# Designing a minibinder against an alphaproteobacterial transaldolase

Target, transaldolase from Alphaproteobacteria: MTASSSKGANPLRGLASVQQSPWLDFIRRSFVEDGSLARLVQDDDIRGVTSNPAIFQKAMGEGTEYDAQIRDVLAHDNVSPGALYEKLAVRDIKTAAHVLAPVYEATHKKDGFVSLEVSPYLARDEKGTAHEAARLWADVTEPNLMIKIPATPESIPAIRETIAAGINVNVTLIFALSAYKAVVDAWLSGA

Starting binder: SKDKKVDKKLKGSDDLDEVKRFLIKFLDIFKEIEKELKDEKDDDGYAFSLALAPDDSMTPIAIIS

Here is the predicted structure of the unmutated complex.
């Protein structure tokens, strides 16, 4: 929970903590490029964006908004579906990071992040996770990026290493107090 | 676990519907793996995320989904 001085007194607006940071769990090419995300940030106080493979699958499988980039990539490169996915996702993540950069700056780097998940194939692979986190961080190059890593036992040392390398991390799938404690310990020892 | 998936190269394809079908099929694998990770928890609690920066001036942000 983040701190805030604003308070809501109206029961119809819910009893939400004024110290919460609203993040959007949604992304797609048209949304980040046509001003829709910018309007949510400006008008509705959205302060972060998360993504996952299901969100990207829906976006990339519907409509034509990725067609131009797909054609361009396939005209110039010999890529696997996974490499193509990554190129498409990275562009959306970079664009969203630019839209959220004013929040990142106005909050003095305390909010305004967008997350990109490491491959789920790596969830049980400590070294692979750490390597991919560093690779994606270097590839995207946006300071308000977070690398999203699941809270598996194998990922805990990768989280520590990634934090120690100066990389923002969004640790997901925390279901148990023991996993929460391990993640916090990794963060404190890496920072 | 899912490393048997065909790693077909796509250069030169002009059938965008076919390319999108390969992307969807590839991402089905990711979704399946994430579902397996969630199913490892035999817990009626709520899942959440922590947003953590290496800069110790940032307070961690808990994200509930």
């Amino acid at each position: 929970m983040t701190a805030s001085s604003s308070k809501g007194a109206n029961p119809l607006r819910g009893l939400a903590s004024v110290q919460q940071s609203p993040w959007l769990d949604f992304i797609r090419r048209s949304f980040v490029e046509d001003g829709s995300l910018a309007r949510l940030v400006q008008d509705d106080d959205i302060r972060g964006v998360t993504s996952n493979p299901a969100i990207f699958q829906k976006a990339m499988g519907e409509g034509t908004e990725y067609d131009a980039q797909i054609r361009d990539v396939l005209a110039h490169d010999n890529v696997s579906p996974g490499a193509l996915y990554e190129k498409l996702a990275v562009r959306d993540i970079k664009t969203a990071a630019h839209v959220l950069a004013p929040v990142y700056e106005a909050t003095h780097k305390k909010d305004g992040f967008v997350s990109l998940e490491v491959s789920p194939y790596l969830a049980r692979d400590e070294k692979g996770t750490a390597h991919e986190a560093a690779r994606l961080w270097a590839d995207v190059t946006e300071p308000n990026l977070m690398i999203k890593i699941p809270a598996t036992p194998e990922s805990i040392p990768a989280i520590r290493e990634t934090i120690a390398a100066g990389i923002n991390v969004n640790v997901t799938l925390i279901f148990a107090l023991s996993a929460y404690k391990a993640v916090v310990d990794a963060w404190l020892s890496g920072a | 676990s899912k490393d048997k998936k065909v790693d077909k190269k796509l250069k030169g394809s002009d059938d965008l519907d076919e390319v999108k079908r390969f992307l969807i099929k590839f991402l089905d694998i990711f979704k399946e793996i994430e579902k397996e990770l969630k199913d490892e928890k035999d817990d009626d609690g709520y899942a959440f995320s922590l947003a953590l920066a290496p800069d110790d001036s940032m307070t961690p942000i808990a994200i509930i989904s």

Every structure and binding effect below was predicted by computation, and none was measured.

## Round 1: L23F

Carrying L23F, the binder was predicted to hold the target about as well as the starting design did. In the binder's helix, L23 lay against the target's P81, L84 and Y85. Phenylalanine kept L84 and Y85 but traded P81 for M60 and L88. This hydrophobic patch apparently accepted a larger side chain without rewarding it, and leucine stayed.

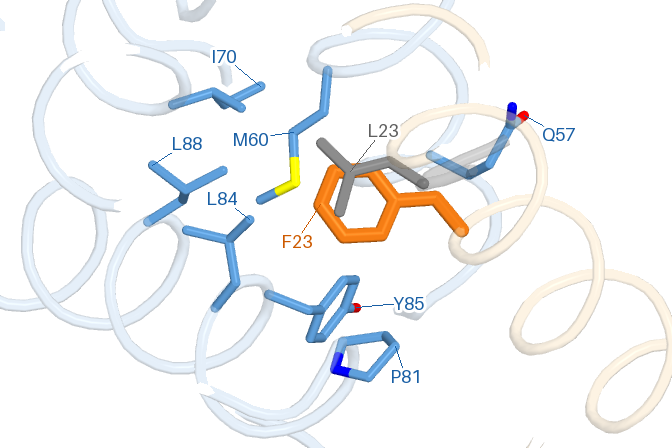
L23F beside target residues M60, P81, L84, Y85 and L88, with the old side chain gray, the new one orange and the target blue. Dashes in these pictures mark polar contacts in a single prediction; only those that persist from model to model count as bonds in the text.

## Round 2: F26Y

In the F26Y variant, predicted recognition of the target was intact. This helix position still touched the target's P81 and G82, lost Y85, and gained Y121 and a hydrogen bond to S119. Neighboring binder residues lost some packing, which may have offset the new bond. F26 was retained.

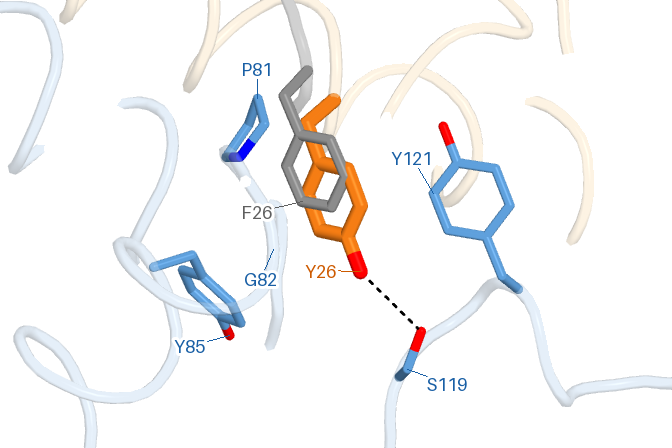
F26Y with target residues P81, G82, Y85, S119 and Y121.

## Round 3: F22H

F22H was modelled as an affinity-enhancing change and entered the working design. Both rings only grazed the target's P81 from the binder's helix. Elsewhere, binder K31 gained the target's P53, while binder L16 lost R71. A more polar ring may suit a position with so little packing, but the contacts did not explain the gain.

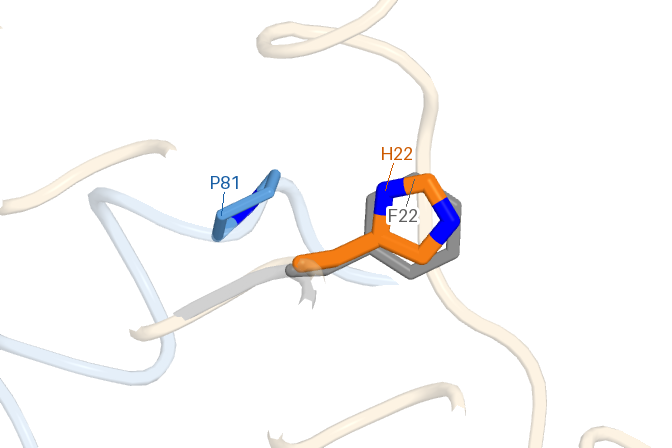
F22H with the target's P81.

## Round 4: K41Q

With K41Q, the computed interaction matched that of the working design. From a binder loop, K41 touched the target's F175 and hydrogen-bonded to the backbone of A151. Glutamine kept only the F175 contact, suggesting that the bond contributed little. The substitution was not kept.

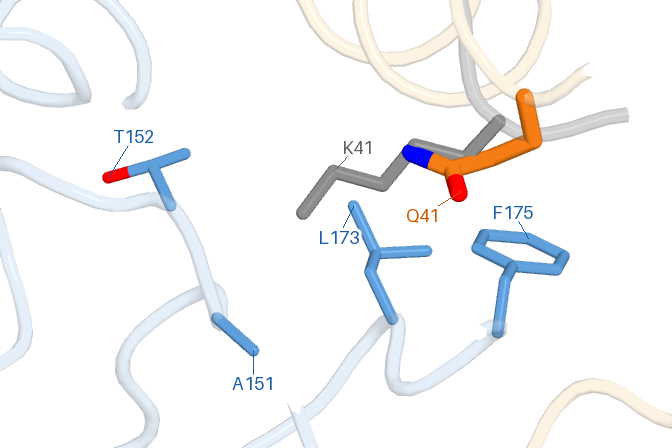
K41Q with target residues A151, T152, L173 and F175.

## Round 5: F48L

The F48L variant was expected to recognize the target about equally well. Just before the binder's first strand, leucine preserved the packing against the target's I174 and Y180 and the backbone hydrogen bond to I174, though not the one to L173. An aliphatic side chain seemed sufficient, but F48 remained for the next round.

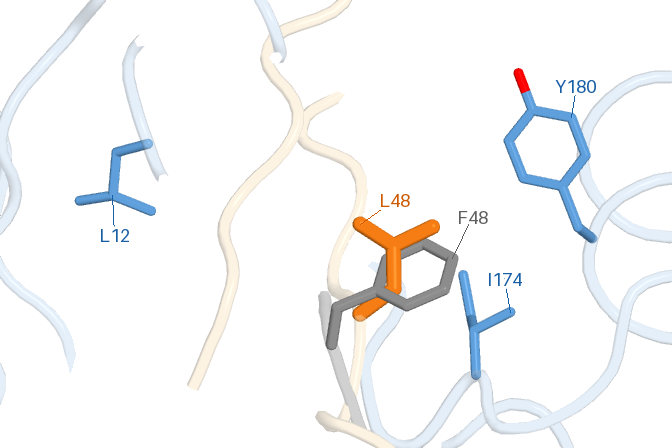
F48L with target residues L12, I174 and Y180.

## Round 6: L50D

L50D came out affinity-neutral in the prediction. In the binder's first strand, aspartate gave up leucine's contacts with the target's I174 and Y180, kept the backbone pairing with V171 and added a backbone hydrogen bond to N170. Binder L52 and M58 also found new hydrophobic contacts, possibly compensating. L50 stayed.

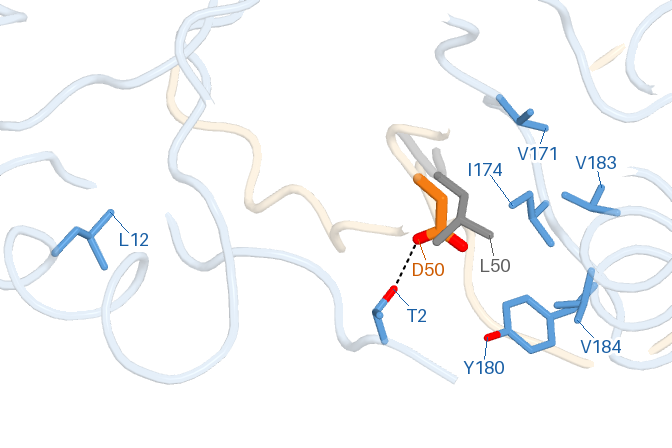
L50D with target residues V171, I174, Y180 and V183.

## Round 7: K9A/F30L/Y46V

Carrying K9A/F30L/Y46V, the binder had a predicted interaction on a par with the working design's. In the helix, L30 kept phenylalanine's contacts with the target's P53, Y85, P120 and Y121, losing only S119, so a smaller hydrophobe could apparently cover this patch. In the loops, A9 lost the hold on the target's N78 and V79, and V46 touched the target's A3 where tyrosine had skimmed I174 and F175. The set was dropped.

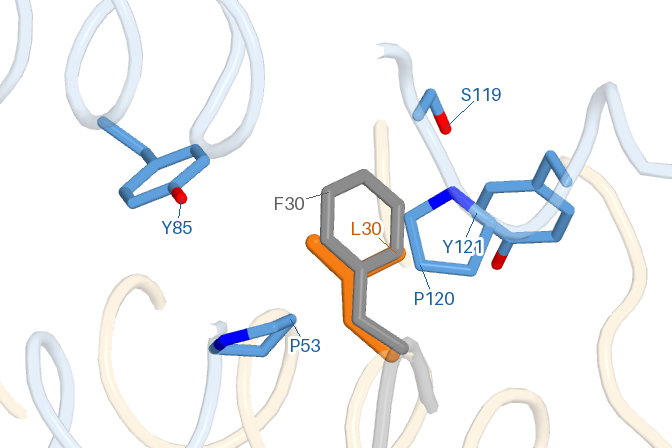
F30L with target residues P53, Y85, S119, P120 and Y121.

## Round 8: E34L

In the E34L variant, modelled recognition was essentially unchanged. The binder's helical E34 rested on the target's P53 and P120, close to the like-charged E117. Leucine removed that charge and touched all of them. The repulsion was perhaps mild to begin with, and E34 was retained.

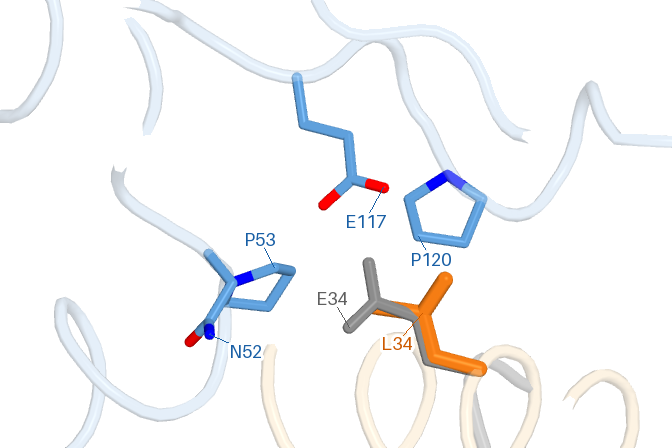
E34L with target residues N52, P53, E117 and P120.

## Round 9: L10V/V19F/D28T

L10V/V19F/D28T was predicted to reduce affinity and was discarded. Binder loop residue L10 had nestled against the target's L74 and P81 and paired its backbone with V79, whereas valine made no lasting contact. In the helix, F19 still met the target's L74 and T28 still hydrogen-bonded to Q57. A loosened loop was a plausible cause, though no substitution was tested alone.

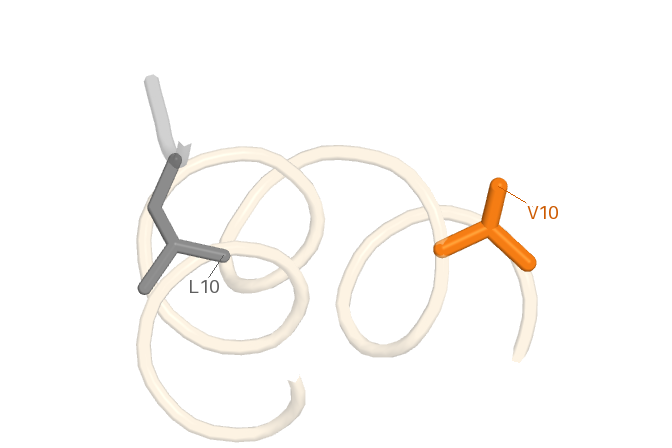
L10V, with the old binder laid onto the new pose and no target residue close enough to draw.

## Round 10: K31W/K41A/A51E

With K31W/K41A/A51E, the binder was expected to interact about as strongly as the working design. In the helix, W31 exchanged lysine's hydrogen bond to the target's Q57 for packing against N52, and loop residue A41 lost the bond to A151. In the first strand, E51 added hydrogen bonds to the target's S21 and W23 but sat near the like-charged D111. Gains and losses may have cancelled, and none of the substitutions was kept.

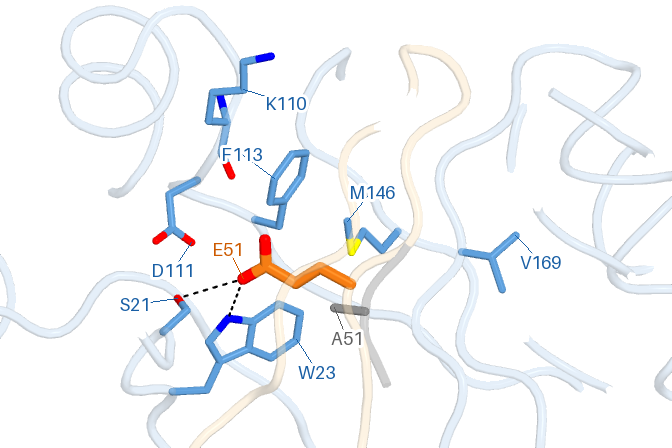
A51E with target residues S21, W23, D111, F113 and M146.

## Round 11: K41E

The K41E variant left predicted recognition intact. Like glutamine and alanine before it, glutamate touched the target's F175 without bonding to A151. Since even charge reversal was tolerated, this loop position seemed to need no particular charge. K41 stayed.

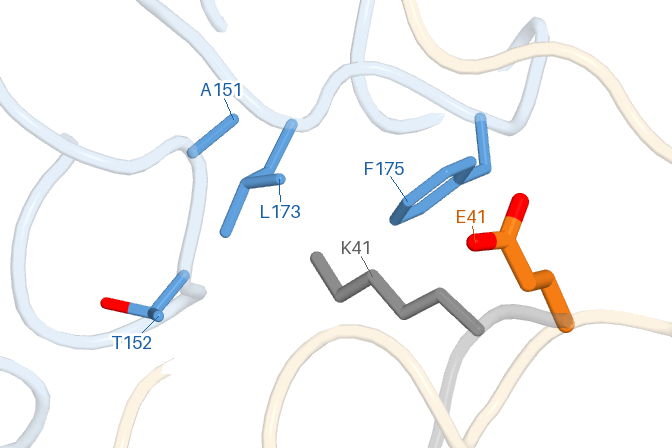
K41E with target residues A151, T152, L173 and F175.

## Round 12: K11Y/K38S/A51L

K11Y/K38S/A51L was computed to be affinity-reducing and was not carried forward. In the binder's loops, Y11 kept the contact with the target's N78, while S38 largely lost lysine's contacts with L173 and F175. Strand residue L51 added the target's N170 to W23 and M146. Binder K9 and L10 also lost contacts, hinting at a disturbed loop, but the blame could not be assigned.

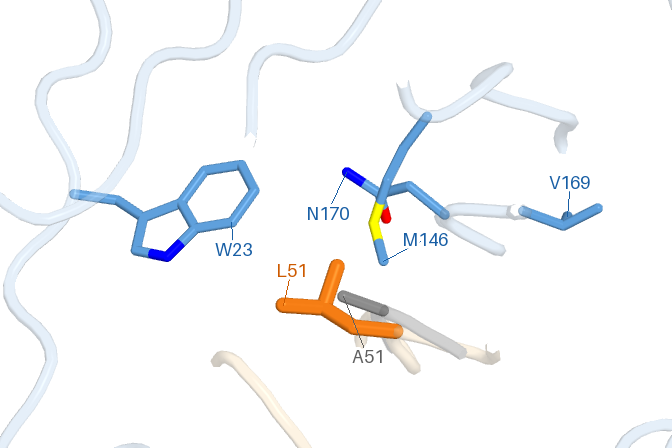
A51L with target residues W23, M146, V169 and N170.

## Round 13: L27A

Carrying L27A, the binder formed a weaker predicted interaction than the working design. From the middle of the helix, leucine reached the target's Q57 and Y85, but alanine reached only Q57. Binder F30 also lost the target's Y85, and binder F26 lost P81. Leucine's bulk probably supported this whole hydrophobic cluster, and it was retained.

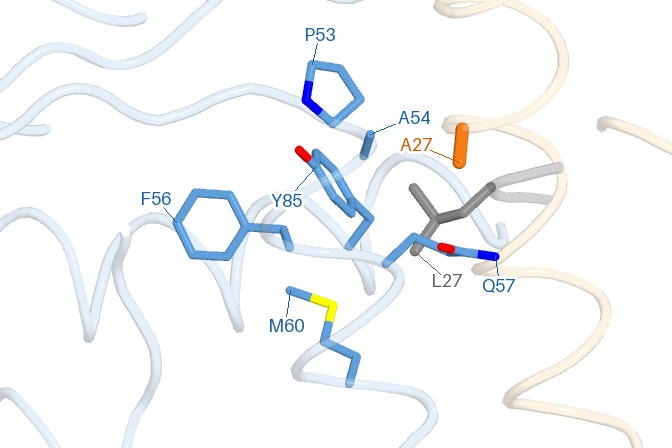
L27A with target residues P53, Q57, M60 and Y85.

## Round 14: L16F/F48L/P60I

In the L16F/F48L/P60I variant, predicted recognition was better, and it became the working design. In the helix, F16 added the target's R71 to D67 and I70, while L48 made the same contacts as in round 5.

In the binder's second strand, P60 had leaned on the target's W187. Isoleucine instead touched Q20 and formed backbone hydrogen bonds with Q19 and S21, as binder M58 took over W187. Proline lacks an amide hydrogen, so replacing it plausibly allowed better strand pairing. F48L alone had been neutral, which pointed toward L16F or P60I without separating them.

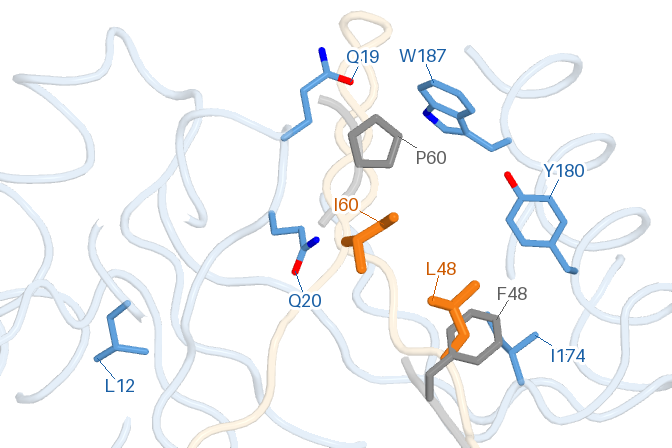
F48L and P60I with target residues Q19, Q20, I174, Y180 and W187.

## Round 15: L50E

L50E lowered the modelled affinity and was rejected. Glutamate kept the strand's backbone bonds to the target's N170 and V171 and the contact with I174, but lost Y180. A charge may fit poorly beside these hydrophobic residues, yet aspartate had been tolerated in round 6, so charge alone could not explain the loss. The earlier working design had lacked the N170 bond, so aspartate gained something there that glutamate could not gain here.

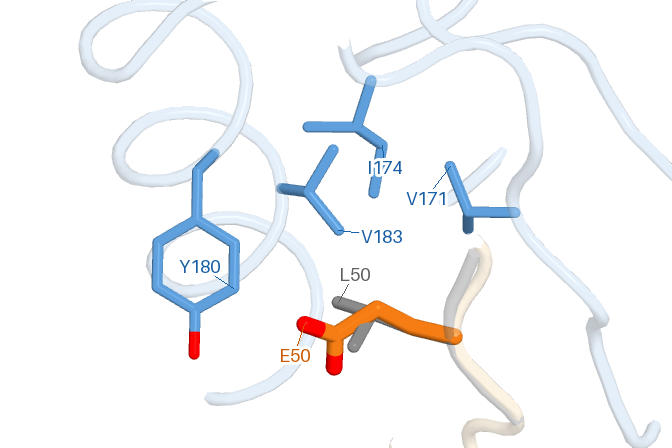
L50E with target residues V171, I174, Y180 and V183.

## Round 16: K38A

With K38A, the predicted interaction was comparable to the working design's. Alanine only brushed the target's L173 and F175, against which the loop lysine had rested. That packing seemed dispensable, making K38S a less likely culprit in round 12. K38 stayed.

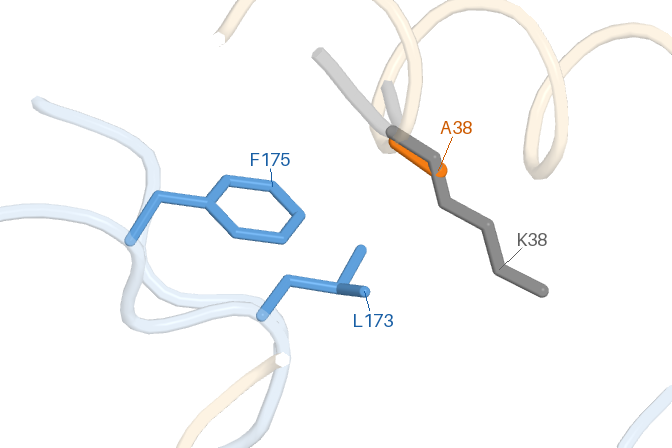
K38A with target residues L173 and F175.

## The final design

The best design came from round 14 and carried L16F/F22H/F48L/P60I. It was predicted to bind far better than the starting design, with a confidently modelled interface.

Final binder: SKDKKVDKKLKGSDDFDEVKRHLIKFLDIFKEIEKELKDEKDDDGYALSLALAPDDSMTIIAIIS

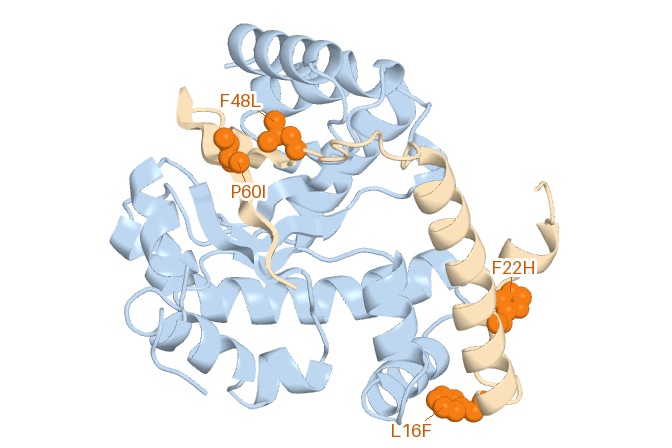
The final complex, with the target pale blue, the binder pale orange and side chains that differ from the start as orange spheres.

## What this target wants from a binder

The predictions favored a helix with a hydrophobic face, binder positions 23, 26, 27 and 30, covering the target's P53, P81, Y85 and Y121. Position 27 did better with leucine than alanine, whereas 23 accepted leucine or phenylalanine and 26 accepted tyrosine. Histidine was preferred at the peripheral position 22, and phenylalanine at 16 belonged to an improving set. Binder K20 formed a salt bridge with the target's D67, and binder D28 and K31 hydrogen-bonded to Q57.

The models also favored backbone pairing: binder 48, 50 and 52 with the target's I174, V171 and V169, and binder 60, 62 and 64 along the target's Q19 to D25. Leucine suited 48 and 50 beside the target's I174 and Y180, and the best design had isoleucine in place of proline at 60.

The predictions argued against alanine at 27, glutamate at 50 and, less certainly, disturbing the binder loop around L10. Changes at 34, 38 and 41 made little predicted difference on their own.